Reading an antibody interface on 8-oxo-dGTP diphosphatase

A tryptophan flanked by a glutamate and an isoleucine marks a loop-rich patch on 8-oxo-dGTP diphosphatase from Pasteurellaceae. That patch is our target, and the binder is an antibody Fv. All structures and binding outcomes here are computed, not measured, and may be mistaken.

The target sequence is: MDKKIIQVAAGIIRNEFGQIYLTQRLEGQDFAQSLEFPGGKVDAGETPEQALKRELEEEIGIVALNAELYERFQFEYPTKIISFFFYLVNEWIGEPFGREGQEGFWVEQHALDAGQFPPANAKLIHRLLNETHNFI

The starting antibody is: VH: EVQLVQSGAEVKKPGSSVKVSCKASGGIFSHSIISWVRQAPGQGLEWMGGILIIYDRTNYAQKFQGRVTITADESTSTAYMELSSLRSEDTAVYYCARLGPIGRPPGTISWGQGTLVTVSS VL: NFMLTQPHSVSESPGKTVTISCTRSSGNISRFPVYWYQQRPGSAPTTVIYRDTYRPSGVPDRFSGSIDSSSNSASLTISGLKTEDEADYYCQSQGNDMIYRVFGGGTKLTVL

Co-folded model of the target and the binder:
């Protein structure tokens, strides 16, 4: 049986301080509260970049001004395969907040912990942690 | 750095309208939200409304709904605020304020110098 | 819809520290960024704190901002007060609409 492939676009929202905006579901419905990059499914008739921009306004109330493909990979789940498109977004309009009731956090890029994310994100988190930047 | 230069002071009669301009220089004009904020003599700052320029989307304070119109002209990098049916209590300094893109500097709010509008008979 | 409540006035001596509170009436203050503006008489406001805690270039490090989720409030703290700090101070935040803004009523700081 061939698994359905679902495309997902997500944003790495990085500010001028080297912090990344992440979301987490509010308490009450799910005890396993992993951190998430904001994003969602690519709808029929959209490119992944179009889906990203739509989802960012819907979920966190920002208008992305750029989207640079940072990482692309697939991850196999029991009933589906998710094809991830992670975009770096480092310029936008508006202040992010959890528009759908989620909590939002600014986290230092060098303080990311792969253990706080779903297993699918492990490669992405390690890539972000291994970025070498001279900020001086 | 973005600079905001507003039109000059105006004296208006009750019942008339005023249109204040706010010309931006620096940055990309459409990549911003322009707010209009007024300050009556001896009073605090009062948000009137704003425009998300890239989508031509406006939101107005309920107090001013129906009397205020905020527009932007991308070709001249100028935002406008028009207030109609003026009353003496509309006498105030009117400011524009710009929130530019976040993520890369500048990510702060810039303020115009203010425009005094005096409504008197 | 929400309100931001500030004390009407505060005063303190040069060299001392003052804290100006800004309390949000509804919704969680930590979900939305808080800005602080300084306004001297006859002048336009200027930003002294953006996004809760950050200072624009040129603002002295004796200005600091903080959020207290338990009291649903933001604070502006000015240490080492100087007579030039005498001004009106406003907090500002937003709601779910990115265009919508609310200002606090303002606080007159007197440096005695």
């Amino acid at each position: 049986m061939d698994k359905k492939i679902i495309q997902v676009a997500a944003g790495i929202i990085r500010n001028e301080f080297g912090q990344i905006y992440l979301t987490q579901r509010l308490e009450g419905q799910d005890f396993a509260q992993s951190l998430e990059f904001p994003g969602g499914k690519v709808d029929a008739g959209e490119t992944p970049e179009q889906a990203l921009k739509r989802e960012l306004e819907e979920e966190i109330g920002i208008v992305a001004l750029n989207a640079e493909l940072y990482e692309r990979f697939q991850f196999e789940y029991p009933t589906k395969i998710i094809s991830f498109f992670f975009y770096l977004v480092n310029e936008w309009i508006g202040e992010p907040f959890g528009r759908e009731g989620q909590e939002g956090f600014w986290v230092e890029q060098h303080a990311l912990d792969a253990g706080q994310f779903p297993p699918a994100n492990a490669k992405l988190i390690h890539r972000l942690l291994n970025e070498t930047h001279n900020f001086i | 750095e973005v600079q905001l230069v507003q039109s000059g002071a105006e004296v208006k009669k009750p019942g008339s309208s005023v249109k204040v301009s706010c010309k931006a220089s620096g940055g990309i004009f459409s990549h911003s939200i322009i707010s209009w904020v007024r300050q009556a003599p001896g009073q605090g700052l009062e948000w009137m409304g704003g425009i998300l320029i890239i989508y031509d989307r406006t939101n107005y304070a309920q107090k001013f709904q129906g009397r205020v119109t905020i527009t932007a002209d991308e070709s001249t990098s100028t935002a406008y605020m028009e207030l109609s049916s003026l009353r003496s209590e509309d006498t105030a300094v009117y400011y524009c304020a710009r929130l530019g893109p976040i993520g890369r500097p500048p990510g702060t709010i810039s303020w115009g110098q203010g425009t005094l509008v005096t409504v008197s008979s | 819809n929400f309100m931001l409540t500030q004390p009407h006035s505060v005063s303190e001596s040069p060299g001392k520290t003052v804290t100006i509170s800004c309390t949000r009436s509804s919704g969680n203050i930590s979900r939305f960024p808080v800005y602080w503006y300084q306004q001297r008489p006859g002048s336009a406001p200027t930003t002294v704190i953006y996004r809760d805690t950050y200072r624009p270039s040129g603002v002295p490090d004796r200005f600091s901002g903080s959020i207290d989720s338990s009291s649903n409030s933001a604070s502006l703290t000015i240490s080492g007060l100087k007579t030039e700090d005498e001004a009106d101070y406003y907090c500002q935040s937003q709601g779910n609409d990115m265009i919508y803004r609310v200002f606090g009523g303002g606080t007159k700081l007197t440096v005695l």

Antibody residues carry H: for the heavy chain or L: for the light chain, and target residues have no prefix. Numbering runs sequentially along each chain and follows no antibody scheme. Each variant is made from the current lead, the best design so far, and compared with it.

Begin in CDR-L3, where L:M98 rests against V63. Could you tell me whether L:M98I improves affinity? No, predicted affinity is steady. The isoleucine meets I93 and G94 instead, while H:L52 loses its contact with I93. One nonpolar contact seems to substitute for another, and the starting design remains the current lead.

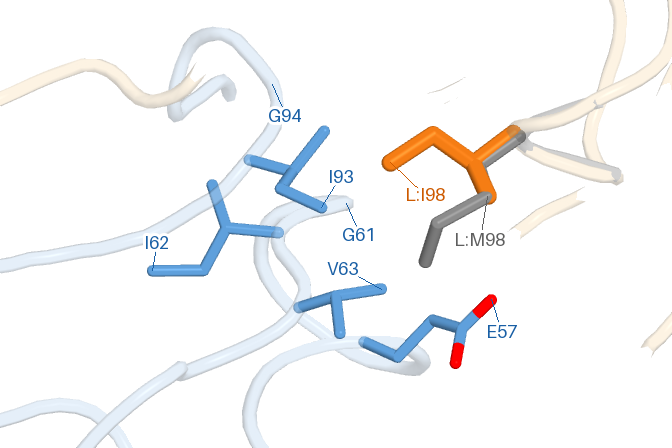
L:M98I near target V63, I93 and G94, with the old binder laid onto the new pose, the old side chain gray, the new one orange and target residues blue. Only one of the repeated predictions is pictured each time, with dashes for its possible hydrogen bonds; the text follows the consensus of the predictions, so the two can differ.

In CDR-H3, H:I102 lies against W92 and E95 and forms a backbone-to-backbone hydrogen bond with W92. Is H:I102G expected to increase affinity? Yes, an increase is expected. Glycine gives up the side-chain contacts but keeps the hydrogen bond. Elsewhere, H:I54 reaches I93, H:L99 reaches G94 and L:R31 reaches G101, although some contacts with L65, F17 and F97 lapse. Removing a branched side chain may let the antibody settle more comfortably. The swap is carried forward.

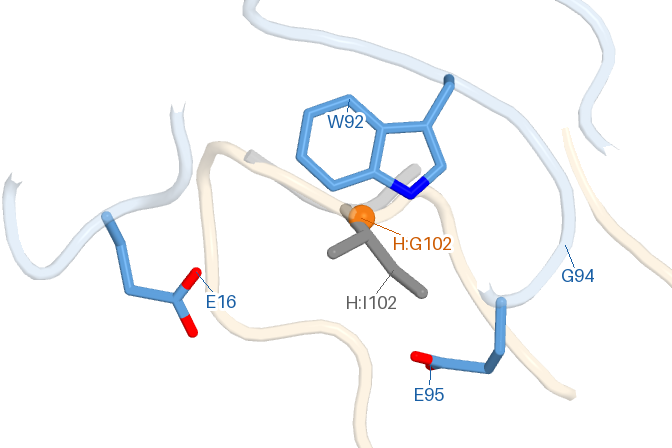
H:I102G with target E16, W92, G94 and E95.

Further along that loop, H:P105 has no lasting contact with the target. Tell me plainly, does H:P105S help or harm binding? It is predicted to help. The serine only grazes E16, and L:M98 gains I93 while the new contacts with G94 and G101 fade. These contacts do not explain the gain, though releasing proline's constraint on the backbone might. This swap also joins the current lead.

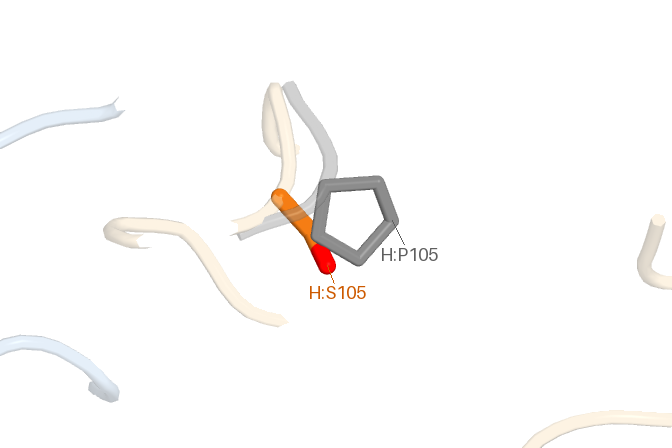
H:P105S, with no target residue near enough to draw.

Return to H:G102 and its backbone bond with W92. How does H:G102D alter recognition of the target? Modelled recognition worsens. The aspartate finds no stable contact, and the neighbouring backbone bonds, from H:G103 to E16 and from H:R104 to N90, disappear too. A carboxylate probably sits poorly near E16, E91 and E95 and displaces the loop. Glycine stays.

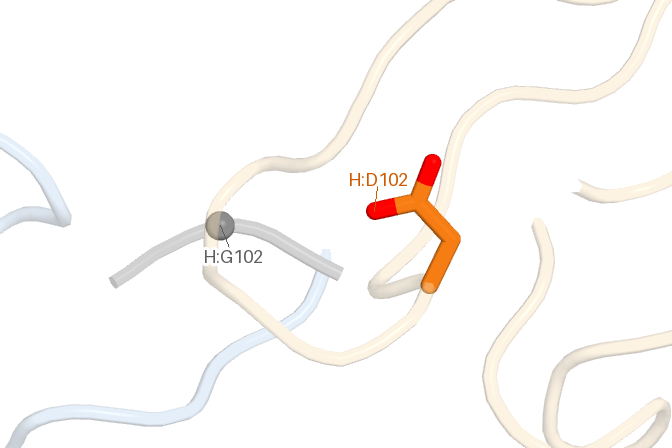
H:G102D, with the old binder laid onto the new pose and no target residue near enough to draw.

Besides its backbone bond to N90, H:R104 leans on N90 and E91 and forms a salt bridge with E91. If the H:R104K variant were built, would it beat the current lead? Probably not; they are predicted to be even. Lysine keeps only the backbone bond, which suggests that the salt bridge adds little. Arginine is retained.

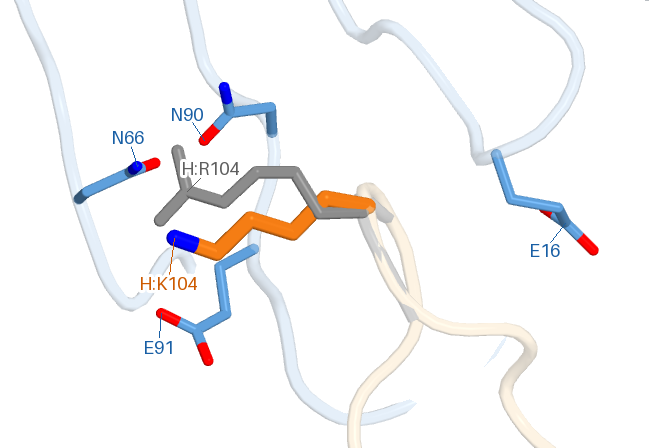
H:R104K with target E16, N66, N90 and E91.

In CDR-L1, L:N28 makes no consistent target contact, while L:P33 sits against E95. Does combining L:N28K with L:P33N leave binding unchanged? No, predicted binding goes up. L:K28 forms a salt bridge with E103, and L:N33 adds a hydrogen bond to E95 while staying against it. H:L99 and L:Y35 also close in on E95 as L:R51 leaves it. A positive charge and an amide donor both plausibly suit these glutamates, but the gain cannot be assigned to either swap alone. Both are carried forward.

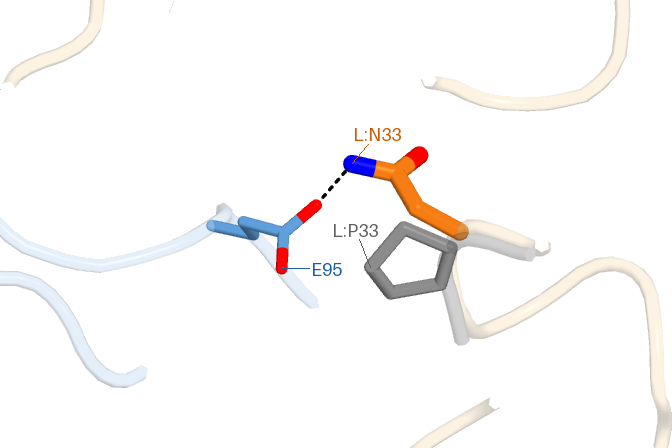
L:P33N with target E95.

H:R104 now holds N90 through both backbone and side chain and still pairs with E91, while L:D97 in CDR-L3 just brushes F97 and R99. Could you say whether H:R104S together with L:D97G improves affinity? No, computed affinity holds level. Serine keeps the backbone bond and makes another hydrogen bond to the backbone of N90, and the glycine remains peripheral. Hydrogen bonds appear at G98, P96 and E16, but the L:K28 salt bridge and the bond from L:N33 to E95 are lost. Gains and losses may cancel, and neither swap is kept.

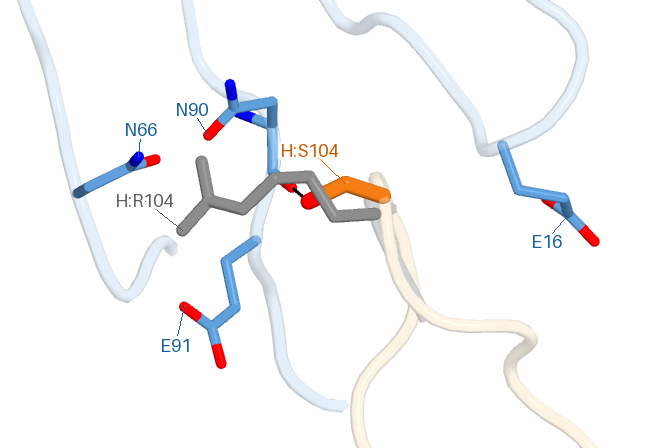
H:R104S with target E16, N66, N90 and E91.

L:N96, also in CDR-L3, contacts F97 and makes a backbone hydrogen bond to R99. Should we expect L:N96L to increase affinity? No; little change is expected. Leucine preserves both interactions, so neither appears to need the asparagine amide. Nearby, L:M98 trades E57, G61 and I62 for I93. The current lead stands.

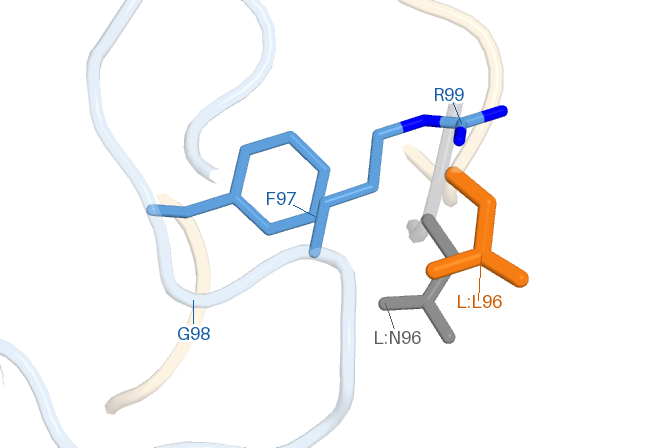
L:N96L with target F97, G98 and R99.

In the same loop, L:Q94 also rests on F97. Put plainly, does L:Q94K help or harm binding? Neither, really, in the prediction. Lysine only skims E95 and F97 and forms no salt bridge. Merely placing a positive charge near a glutamate seems insufficient, and glutamine stays.

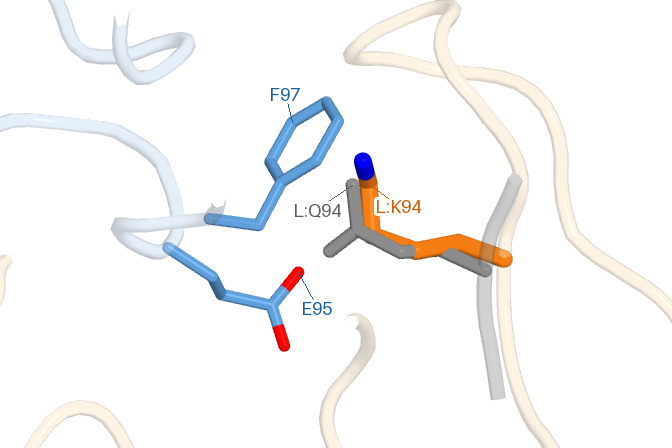
L:Q94K with target E95 and F97.

Back in CDR-H3, H:G103 bonds backbone to backbone with E16. What does H:G103Q do to recognition? Predicted recognition worsens. Glutamine presses against N15, N90, E91 and W92, but the E16 bond goes, and H:R104 loses its hold on N90. The likely lesson is that a side chain here takes up room the loop needs for its backbone bonds. The swap is dropped.

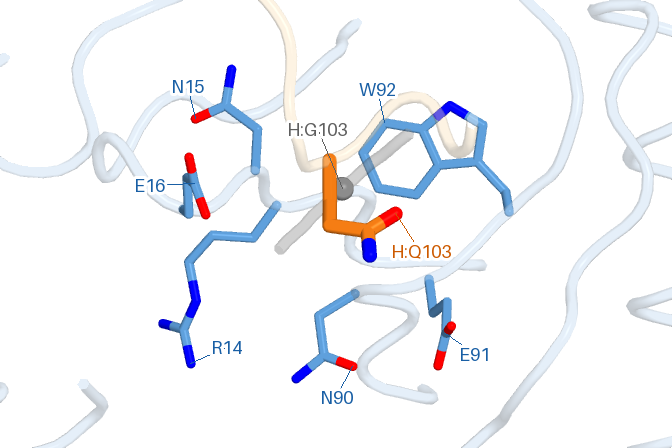
H:G103Q with target N15, E16, N90, E91 and W92.

Consider L:N96 again, lying against F97 and bonded to R99. Would an L:N96H variant outdo the current lead? Probably not; their modelled binding is about equal. Histidine keeps both interactions and also leans on R99, while L:M98 loses I62. With an amide, an aliphatic chain and a ring faring alike, this position looks tolerant. Asparagine remains.

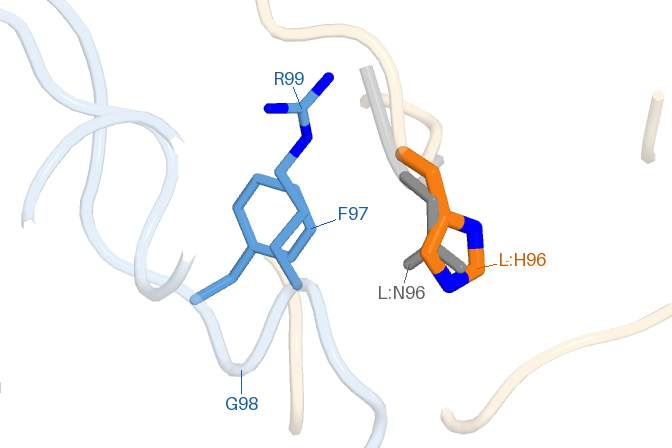
L:N96H with target F97, G98 and R99.

With the CDR-L1 swaps now in place, revisit H:R104, which grips N90 and pairs with E91. Does H:R104K leave binding unchanged in this setting? Yes, predicted binding is essentially unchanged. Lysine stays against N90 and keeps the backbone bond, but lacks the additional hydrogen bond and the salt bridge. The backbone bond, shared by arginine, lysine and serine, is probably what matters. The current lead keeps arginine.

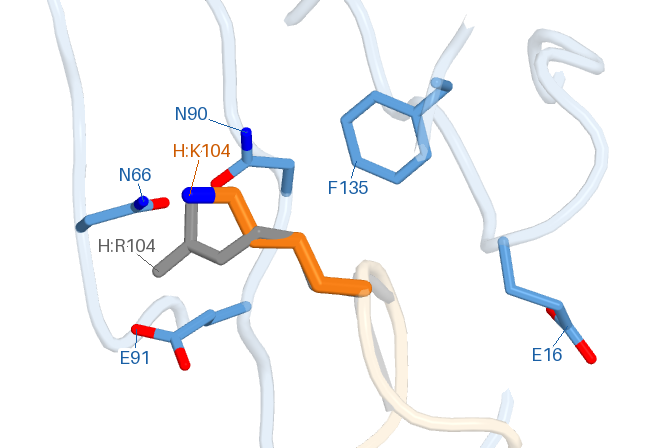
H:R104K with target E16, N66, N90, E91 and F135.

Next door is H:G103, with its backbone bond to E16. Would you tell me whether H:G103R improves affinity? No, predicted affinity drops. Arginine lies across N15, N90, E91 and W92 and hydrogen bonds to the backbone of N90. As with glutamine, however, the E16 bond is lost and H:R104 lets go of N90. Even a charge suited to this acidic area apparently cannot make up for the crowding, so glycine stays.

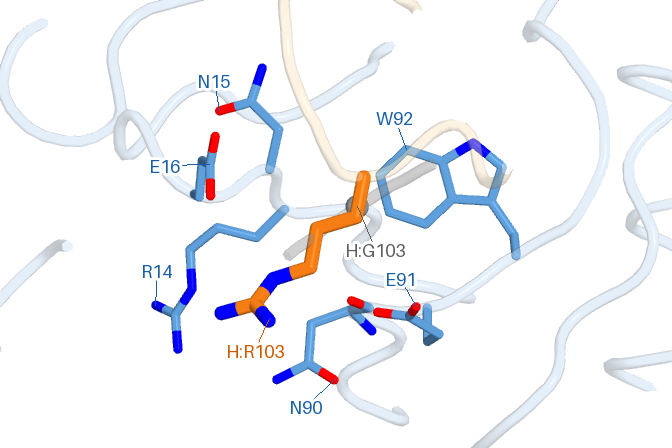
H:G103R with target N15, E16, N90, E91 and W92.

Over in CDR-H1, H:S32 makes only glancing contact with I93. Is H:S32G expected to raise affinity? No; it is expected to stay about the same. Glycine brushes I93 just as lightly, suggesting that the serine hydroxyl contributes little. The swap is not adopted.

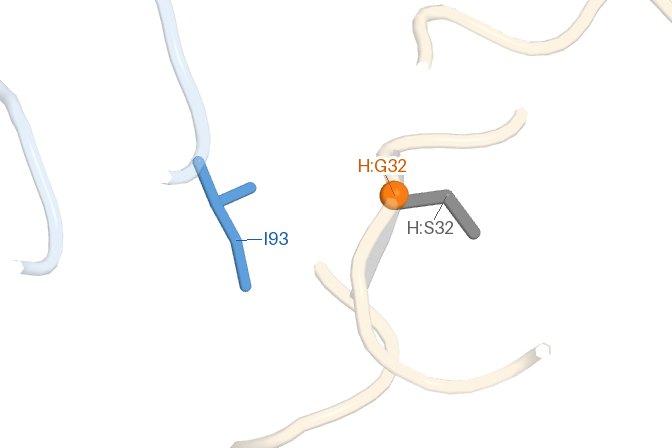
H:S32G with target I93.

H:P106 in CDR-H3 lies just within reach of E16. In plain terms, does H:P106L help or harm? Neither, as far as computed binding goes. Leucine makes fuller contact with E16, but a greasy side chain probably earns little against a charged one. Proline is retained.

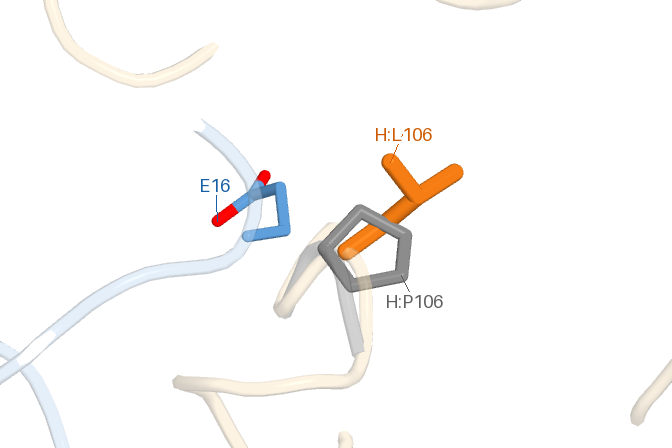
H:P106L with target E16.

Now take H:G103, bonded to the backbone of E16, and L:Q94, resting on F97. How does pairing H:G103D with L:Q94H alter recognition? Predicted recognition becomes far worse. The antibody cannot be placed reliably on the target, so there are no new contacts to read. Crowding and charge repulsion from the aspartate would fit the other swaps at H:G103, but L:Q94H is never tested alone and may share the blame. Neither is kept.

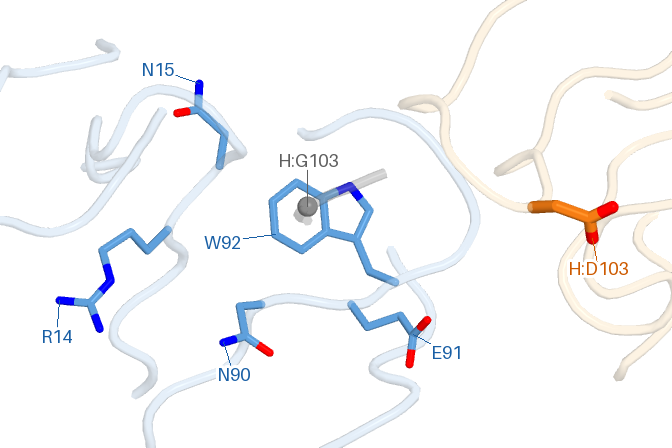
H:G103D, with the variant laid onto the earlier design's pose, beside target R14, N15, N90, E91 and W92.

The best design overall carries H:I102G, H:P105S, L:N28K and L:P33N, and it is predicted to bind far better than the start, with a confidently modelled interface.

Its sequence is: VH: EVQLVQSGAEVKKPGSSVKVSCKASGGIFSHSIISWVRQAPGQGLEWMGGILIIYDRTNYAQKFQGRVTITADESTSTAYMELSSLRSEDTAVYYCARLGPGGRSPGTISWGQGTLVTVSS VL: NFMLTQPHSVSESPGKTVTISCTRSSGKISRFNVYWYQQRPGSAPTTVIYRDTYRPSGVPDRFSGSIDSSSNSASLTISGLKTEDEADYYCQSQGNDMIYRVFGGGTKLTVL

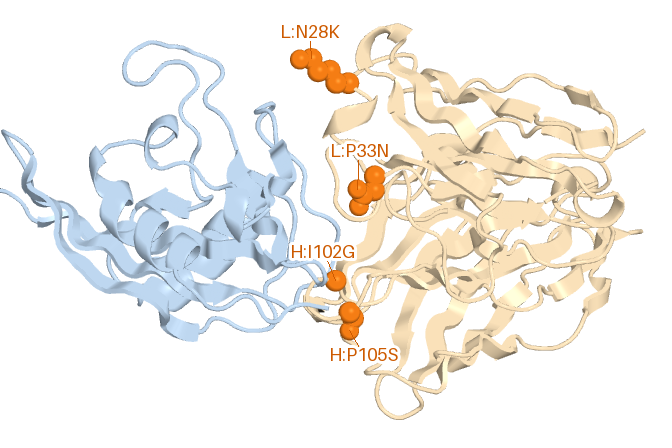
The whole final complex, with the target pale blue, the binder pale orange and the side chains that differ from the start as orange spheres.

So what does this target want from a binder? The predictions favor a CDR-H3 that approaches backbone first, with H:G102 bonded to W92, H:G103 to E16 and H:R104 to N90. Glycine fares best among the residues tried at the first two positions, while the third accepts lysine and, in a paired swap, serine. Just beyond them, H:S105 is preferred to proline.

Around that loop, the favored design answers the target's glutamates with positive charges and hydrogen bond donors. H:R57 meets E57, L:R51 meets E16, L:K28 meets E103, and L:N33, L:Y35 and L:R101 gather at E95, although the benefit of L:K28 and L:N33 is shown only as a pair. Nonpolar and aromatic side chains cover the hydrophobic spots, with H:I33, H:L52 and H:I54 on I93, H:Y55 and L:M98 on V63, L:F32 on F97 and L:Y54 on F17. Most of these positions are never varied, so their individual worth is untested.

The swaps tried alone at H:S32, H:P106, L:Q94, L:N96 and L:M98 make little predicted difference. What the predictions disfavor is an acid at H:G102 or added bulk at H:G103, where new side-chain contacts do not appear to repay the loss of backbone hydrogen bonds.